Interviewer: The target is an outer membrane beta-barrel protein from Bacteroidales, and the binder is a 65-residue miniprotein.
Target sequence: MKKISIYAILIMTGLFTANTVCAQSLEWGDWWIGGKIGYGHDKADNGTKTNRFYIAPEFGYDLSNNWSFGMGFGYEIMNTKLDGDKYKAKAIVLTNYARYRYLNGNVLTLFVDGGYGVAGGDTDGVQFGLSPGLSVKITDHVKFQANIGYLGYRTGHFNGGNKGFGFNLDSSDLKFGIFYLF
Starting binder: SLIKRLIFYIFMYAWAYNNYKLLKILKEKEGDEEYEELIKAVEEEMEELKRRIAETSRELIEALQ

Predicted structure:
């Protein structure tokens, strides 16, 4: 837990550093706005079934050829069913992340997002980790994006009420997005 | 331009707000008072960004008159 707090501090200090650098080199064409959606279905060994719907407006800035910052303001609904009992939970999910683009083609970009998410509402929780992904440039101003999987630490809302570190590739860790590039 | 500067300050405010919410829930869950100084620092950053947003907005309105 203290290591997670240190990473949160580093994310905050990165914003101060980016403010200084961005003020010197801010350009209109480095911003993007859009959103992601996700759908997840899971069945636990005890018969518990969970459906998740996620939608998030997102905004970001390309700081350099390889680095970006992004943030999301999401909403997630979880429907859980066990032995005829149904449970619904709704939460706001706030995310801040840095993106490292390790392969930059004219059309295809491969990246890893690293950062955190915080959920509040019917269920609370935090997550810290990495999410690999790709983007495909549809036009000069539009890109399609996918985040595939999650490697990290998750609590509460993000981990079925539990906490732990893991690597996840189920359908709930597949997010798709469309973004406008200014 | 004034518009680019305003958008940048709004982005920075939103980023700071997400950091603030993270720190608040971590303090609540862990009960660790070391988060209090970080929360105060982020609150001060948010207040400064609100002032810059207000100032830049006024300059933009005046430029449009």
Structures and binding outcomes alike come from computation; none of them has been measured. The first trial is Glu30Gln. What does the old residue do?

Designer: Glu30, on the binder's first helix, makes only marginal contact with target Met1. The edit leaves predicted affinity about level, so the baseline stays. Gln30 has no lasting target contact. With so little there to begin with, removing the charge probably costs little.

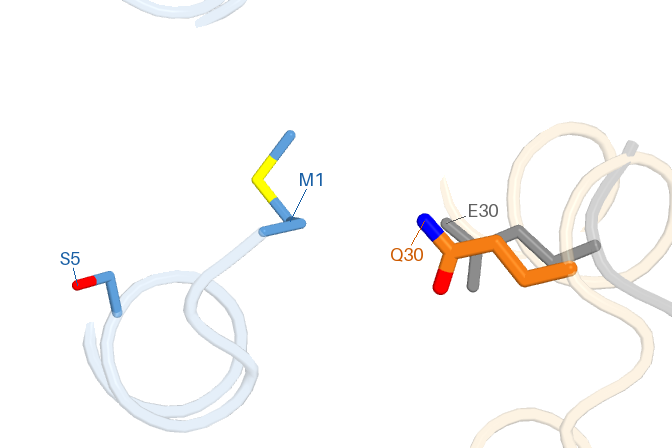
Glu30Gln, with the old side chain in gray, the new one in orange and target residues Met1 and Ser5 in blue. Throughout, dashed lines are the polar contacts of just the one model drawn; some don't hold up in repeat predictions, and the text doesn't count them.

Interviewer: Next is Lys4Arg/Asn19His/Glu30Leu, all on helix 1. What is at stake?

Designer: Lys4 lies against target Trp28. Asn19 hydrogen-bonds through its side chain to target Asn96 and Tyr116, and through its backbone to Tyr116. Glu30 is still marginal. The trio underperforms the baseline in silico and is dropped. Arg4 has only slight contact around Trp28, while His19 keeps a bond to Tyr116 and leans on Leu10 and Thr13, but loses Asn96. Those weakened contacts may explain the result, though the three edits can't be separated.

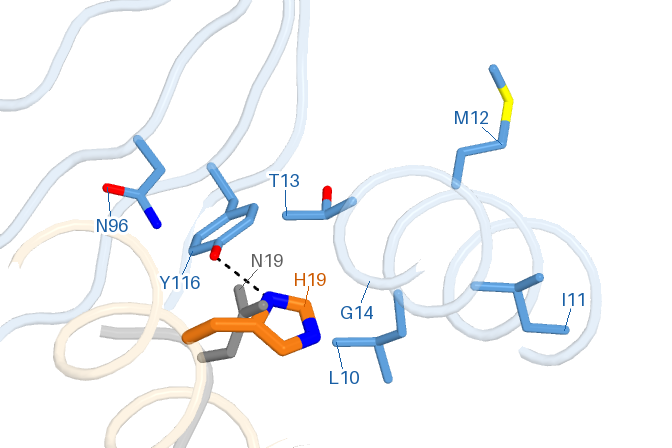
Asn19His near target residues Leu10, Thr13, Asn96 and Tyr116.

Interviewer: Then Phe11Ala/Asn18Tyr/Lys24Tyr?

Designer: Phe11 sits among target Trp31, Phe59, Gly60 and Met71. The Asn18 side chain hydrogen-bonds to Asn96 and to the backbone of Thr95, and its own backbone bonds to Tyr116. Lys24 has no lasting contact. The prediction puts this trio far behind the baseline, which stands. The model finds no dependable placement, so there are no new contacts to read. Losing Phe11's bulk may contribute, but the blame can't be divided.

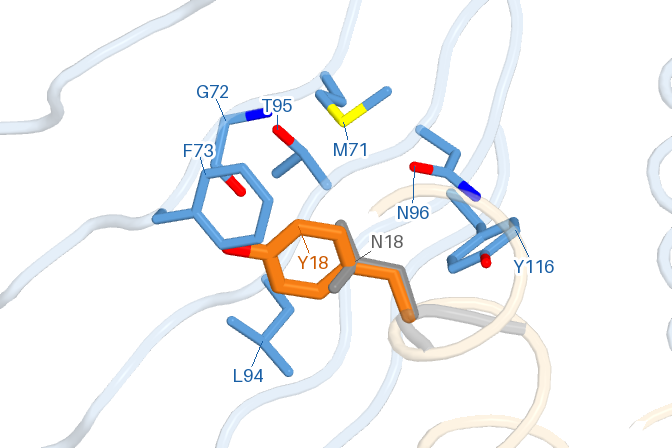
Asn18Tyr, laid onto the earlier design's pose, with target residues Leu94, Thr95, Asn96 and Tyr116.

Interviewer: Tyr35Gln moves to the second helix. What changes?

Designer: Tyr35 starts with no lasting target contact. Predicted affinity holds about steady, and the edit isn't kept. Gln35 now rests on target Ile4 and the whole pose shifts. The contacts don't show why the two designs come out even.

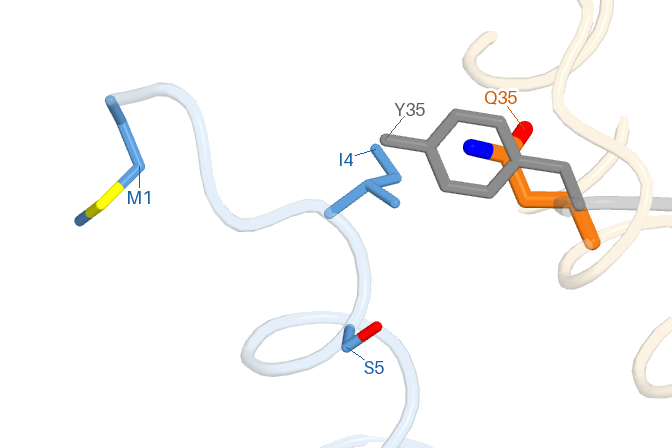
Tyr35Gln with target residues Met1, Ile4 and Ser5.

Interviewer: And Phe11Trp/Leu22Ala/Tyr35Glu?

Designer: Phe11 fills the same greasy patch as before, Leu22 touches target Tyr116, Val126 and Phe128, and Tyr35 is idle. The trio is predicted to bind much more weakly, so the baseline remains. Again no reliable pose emerges. Alanine's small size at 22 may leave a gap, but Trp11 and Glu35 came along with it.

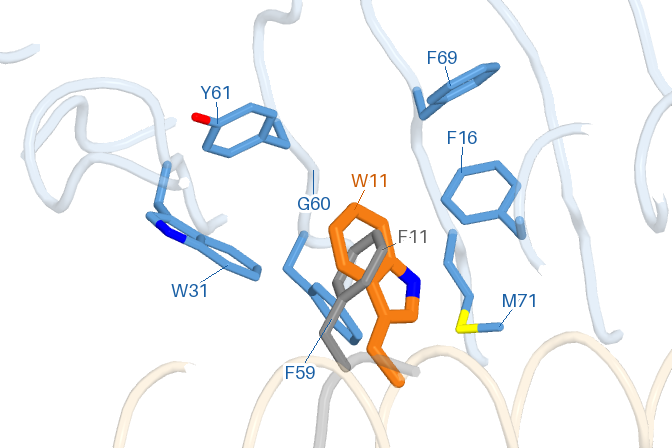
Phe11Trp with target residues Trp31, Phe59, Tyr61, Phe69 and Met71.

Interviewer: Now Ile3Ala/Met12Ser/Asn19Ile.

Designer: Neither Ile3 nor Met12 has a lasting contact; Asn19 has its hydrogen bonds to target Asn96 and Tyr116. Predicted affinity falls steeply, and nothing is carried forward. The model can't place this variant with confidence. Isoleucine's side chain cannot hydrogen-bond, which is a plausible cause, though not an isolated one.

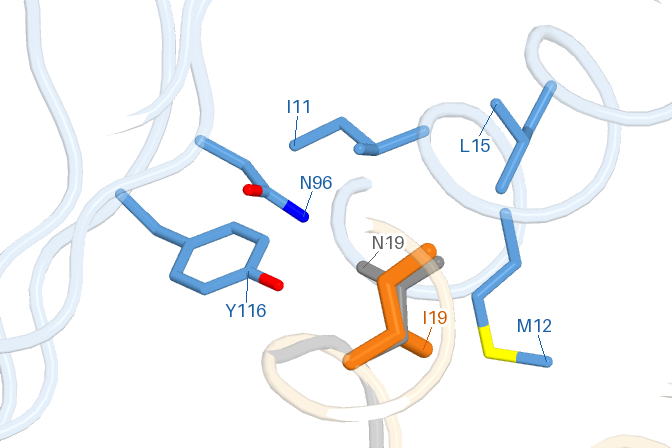
Asn19Ile, laid onto the earlier design's pose, with target residues Asn96 and Tyr116.

Interviewer: Ile25Tyr is a single edit near the end of helix 1. How does it fare?

Designer: Ile25 touches target Val118 and Asp124. With tyrosine there, the design is predicted to bind more tightly, and Ile25Tyr joins the baseline. Tyr25 keeps both contacts and adds Gly125 and Val126, while neighboring Leu22 trades Val126 for Val118. The larger aromatic side chain probably covers more of the target.

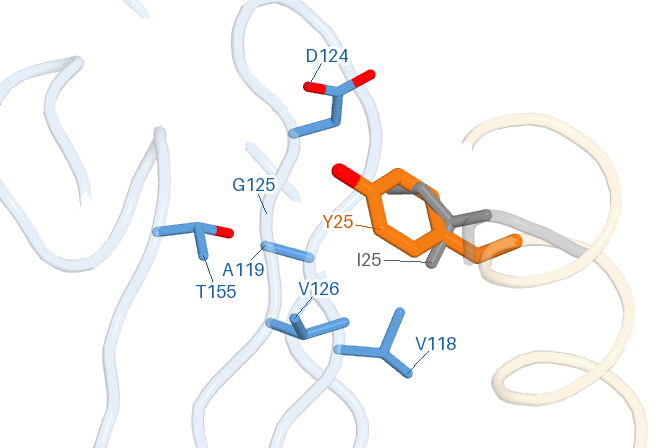
Ile25Tyr with target residues Val118, Asp124, Gly125 and Val126.

Interviewer: With Tyr25 in place, the next edit is Ile3Ala alone.

Designer: Ile3 has no lasting target contact. The variant ranks level with the baseline in silico and isn't adopted. Ala3 makes no lasting contact either, so there is probably little to lose by trimming this side chain.

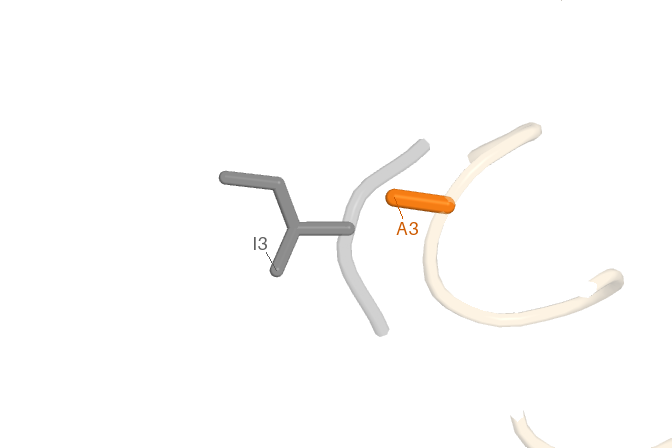
Ile3Ala, with no target residue close enough to be drawn.

Interviewer: And Ala41Met, on helix 2?

Designer: Ala41 is also without a lasting contact. Predicted affinity barely moves, and the baseline is unchanged. Met41 reaches target Leu15, and the binder's Phe11 gains Trp31. Those additions apparently don't amount to a predicted gain.

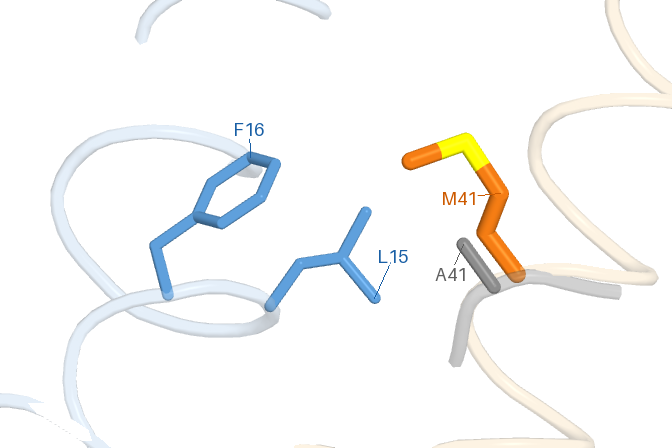
Ala41Met with target residues Leu15 and Phe16.

Interviewer: Ala41Met then returns in Ile3Phe/Ala14Phe/Ala41Met. What are the old contacts?

Designer: Only Ala14 has any, with target Phe59 and Met71. The trio outperforms the baseline in silico, and all three edits are carried forward. Phe3 now lies on Trp28, and Phe14 on Met71 and Phe73; Met41 has no lasting contact. The pose shifts, bringing the binder's Phe8 against Phe16 and Trp31. Added aromatic surface is a likely reason, but Phe3 and Phe14 were never tested apart.

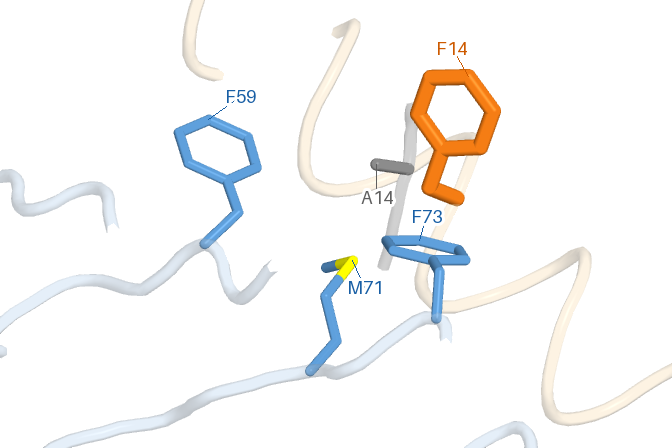
Ala14Phe with target residues Phe59, Met71 and Phe73.

Interviewer: From that new baseline, Phe3Met/Asn18His/Leu38Arg.

Designer: Phe3 covers target Trp28, Asn18 holds its bonds to Thr95, Asn96 and Tyr116, and Leu38 on helix 2 nestles against Ile6, Tyr7 and Leu10. The trio comes out far behind in the prediction and is rejected, with no trustworthy pose. Arg38 would put a charge among mostly greasy target residues, a possible cause among three.

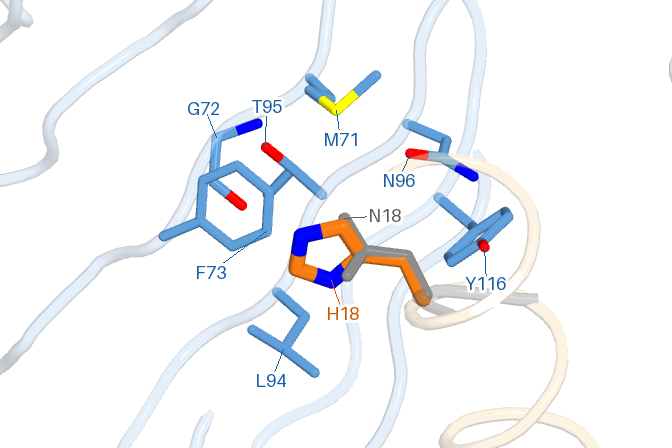
Asn18His, laid onto the earlier design's pose, with target residues Leu94, Thr95, Asn96 and Tyr116.

Interviewer: Phe11Val finally tests position 11 by itself.

Designer: Phe11 now touches target Trp31, Phe59, Gly60, Tyr61, Phe69 and Met71. The valine variant is predicted to bind more weakly, so phenylalanine stays. Val11 keeps only Trp31 and Met71. The smaller side chain likely leaves part of that patch uncovered.

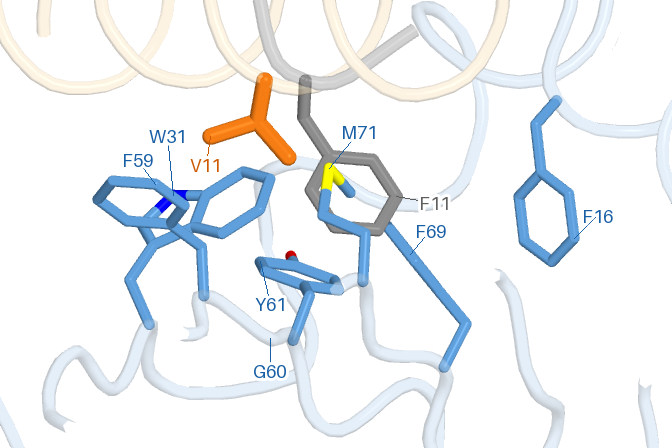
Phe11Val with target residues Trp31, Phe59, Tyr61, Phe69 and Met71.

Interviewer: What about Phe11Tyr/Tyr17Phe/Leu22Ile?

Designer: Phe11 has that same broad contact, Tyr17 only grazes target Leu94, and Leu22 meets Tyr116, Val118 and Phe128. Predicted affinity drops sharply, and the baseline stands. There is no dependable pose to inspect. Tyr11 would bring a polar hydroxyl to a largely greasy patch, which may hurt, but the other edits could matter too.

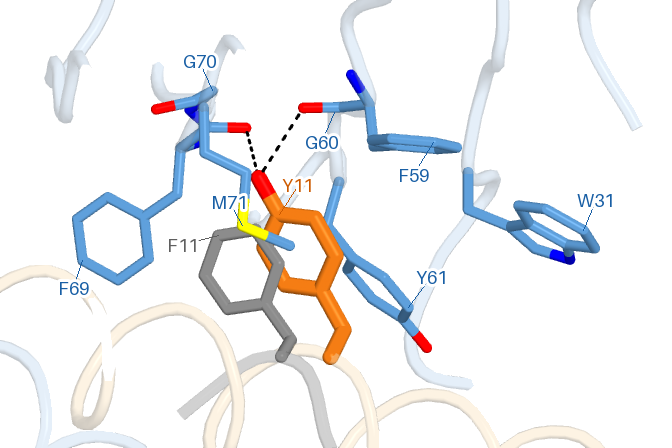
Phe11Tyr with target residues Trp31, Phe59, Tyr61, Phe69 and Met71.

Interviewer: Phe11Leu/Phe14Gln/Leu38Ile comes next.

Designer: Phe11 and Phe14 both cover target Met71, with Phe14 also on Phe73, and Leu38 sits by Ile6, Tyr7 and Leu10. The trio underperforms by a wide margin in silico and is discarded. The model's placement is again unreliable. Polar Gln14 is probably a poor match for Met71 and Phe73, but no single edit is isolated.

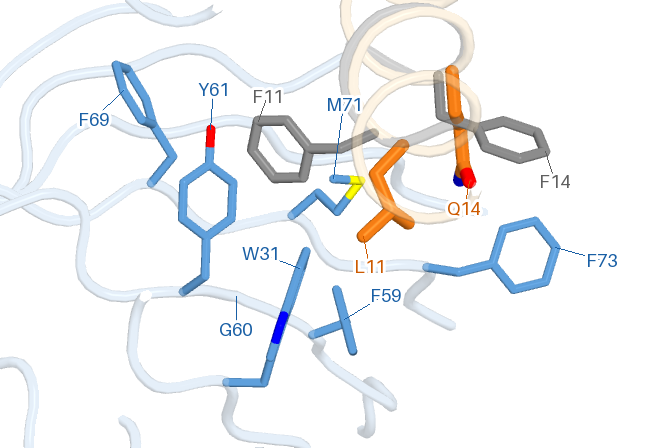
Phe11Leu/Phe14Gln with target residues Trp31, Phe59, Phe69, Met71 and Phe73.

Interviewer: Then Lys4Phe/Met12Val/Leu23Ile.

Designer: The Lys4 side chain hydrogen-bonds to the backbone of target Leu26 and lies along Leu26, Glu27 and Trp28. Met12 touches Phe16, and Leu23 makes slight contact with Ile6 and Leu10. This variant is predicted to bind far more weakly, so none of it is kept. No firm pose results. Phe4 cannot replace lysine's hydrogen bond or its charge near Glu27, which may be part of the story.

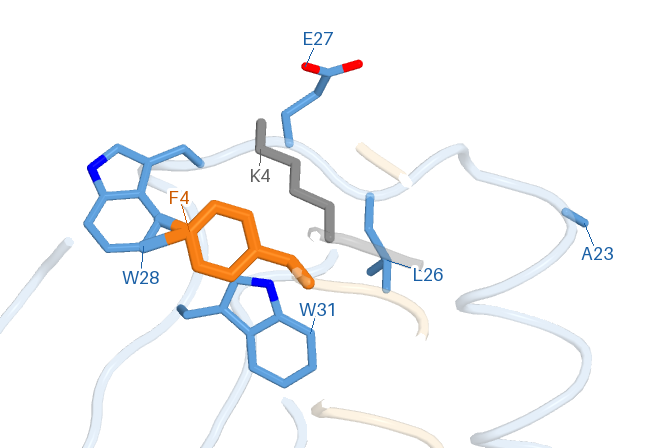
Lys4Phe with target residues Leu26, Glu27 and Trp28.

Interviewer: And Arg5Gln/Asn18Gln/Glu34Lys?

Designer: Arg5 rests on target Ala23, Asn18 has its hydrogen bonds, and Glu34 on helix 2 forms a salt bridge with Lys3. The trio falls far behind the baseline in the prediction, and the baseline holds. The pose can't be trusted. Lys34 would set positive charge against positive Lys3, a likely penalty, though Gln18 and Gln5 are also in play.

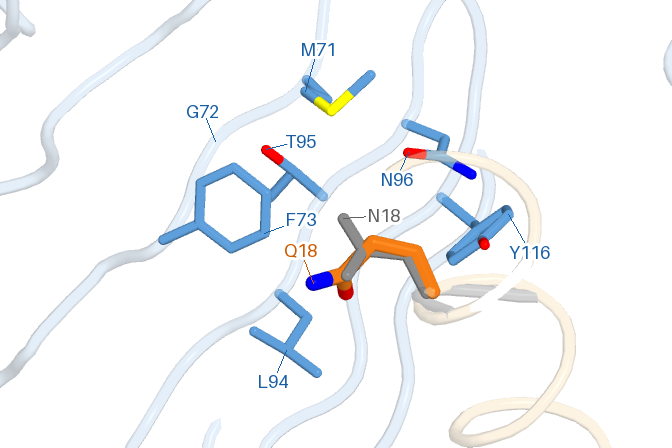
Asn18Gln, laid onto the earlier design's pose, with target residues Leu94, Thr95, Asn96 and Tyr116.

Interviewer: Phe8Leu is another single edit.

Designer: Phe8 touches target Phe16, Ala23, Leu26 and Trp31. Predicted affinity is about the same with leucine, and the baseline doesn't change. Leu8 contacts Tyr61 instead, and elsewhere the binder's Phe11 loses Trp31 and Glu30 loses a salt bridge with Lys2. On contacts alone I would expect a drop, so they don't explain this result.

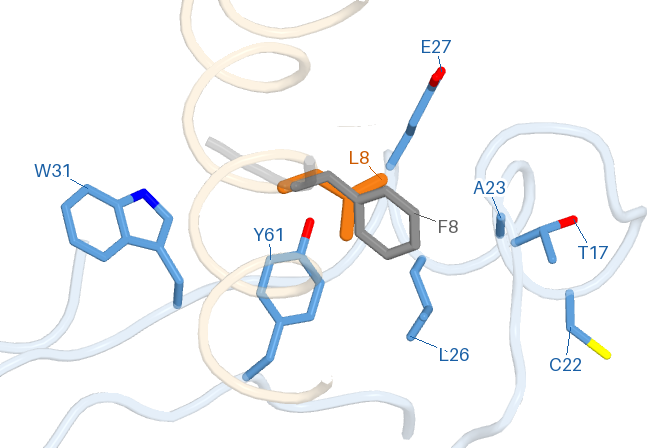
Phe8Leu with target residues Ala23, Leu26, Trp31 and Tyr61.

Interviewer: And Phe14Pro?

Designer: Phe14 lies on target Met71 and Phe73. The proline variant comes out behind in the prediction, so Phe14 stays. Pro14 still touches both residues, but Lys4 loses Trp28 and Phe8 loses Phe16 and Trp31. Proline disfavors the middle of a helix, so a disturbed helix is a reasonable inference.

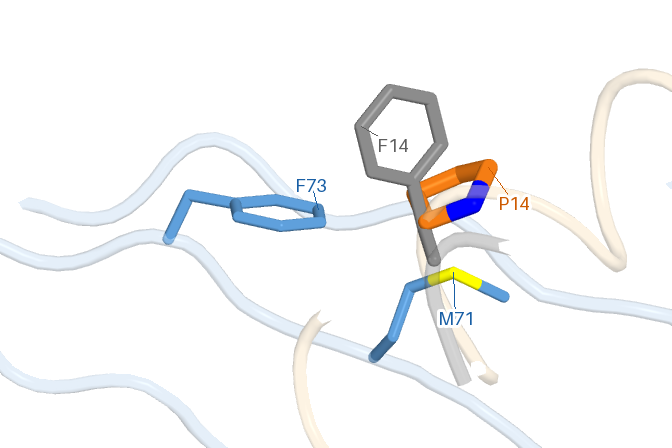
Phe14Pro with target residues Met71 and Phe73.

Interviewer: Which design leads overall?

Designer: The one carrying Ile3Phe/Ala14Phe/Ile25Tyr/Ala41Met, predicted to bind far more tightly than the start.
Final binder: SLFKRLIFYIFMYFWAYNNYKLLKYLKEKEGDEEYEELIKMVEEEMEELKRRIAETSRELIEALQ

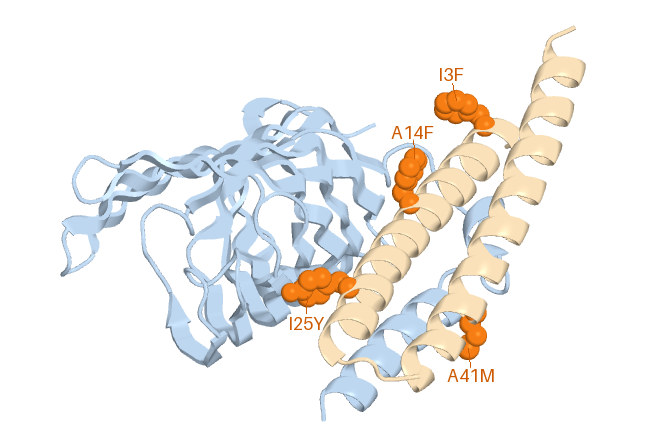
The whole final complex, with the target in pale blue, the binder in pale orange and the changed side chains as orange spheres.

Interviewer: So what does this target want from a binder?

Designer: The predictions favor a first helix that sets large greasy side chains against the barrel. Position 11 is the clearest case: phenylalanine spans Trp31 to Met71, and valine alone weakens the prediction. Alanine, tryptophan, tyrosine and leucine also lose there, but only in groups. Tyrosine at 25 is favored on its own evidence. Phenylalanine at 3 and 14 is favored as a pair, and proline at 14 is best avoided.

Asparagine at 18 and 19 suits the polar spot around Thr95, Asn96 and Tyr116. Every replacement tried at either position loses, though always alongside other edits. With the same doubt, the predictions favor lysine at 4, near Leu26 and Glu27, and leucine at 22 and 38, against greasy residues.

Near target Lys2 and Lys3, acidic residues at 30 and 34 make sense, and a positive charge at 34 looks risky. Still, neutralizing Glu30 made no difference in the starting design. Position 8 accepts leucine as well as phenylalanine, and single edits at 35 and 41 change little, so effort is better spent on the helix 1 contacts.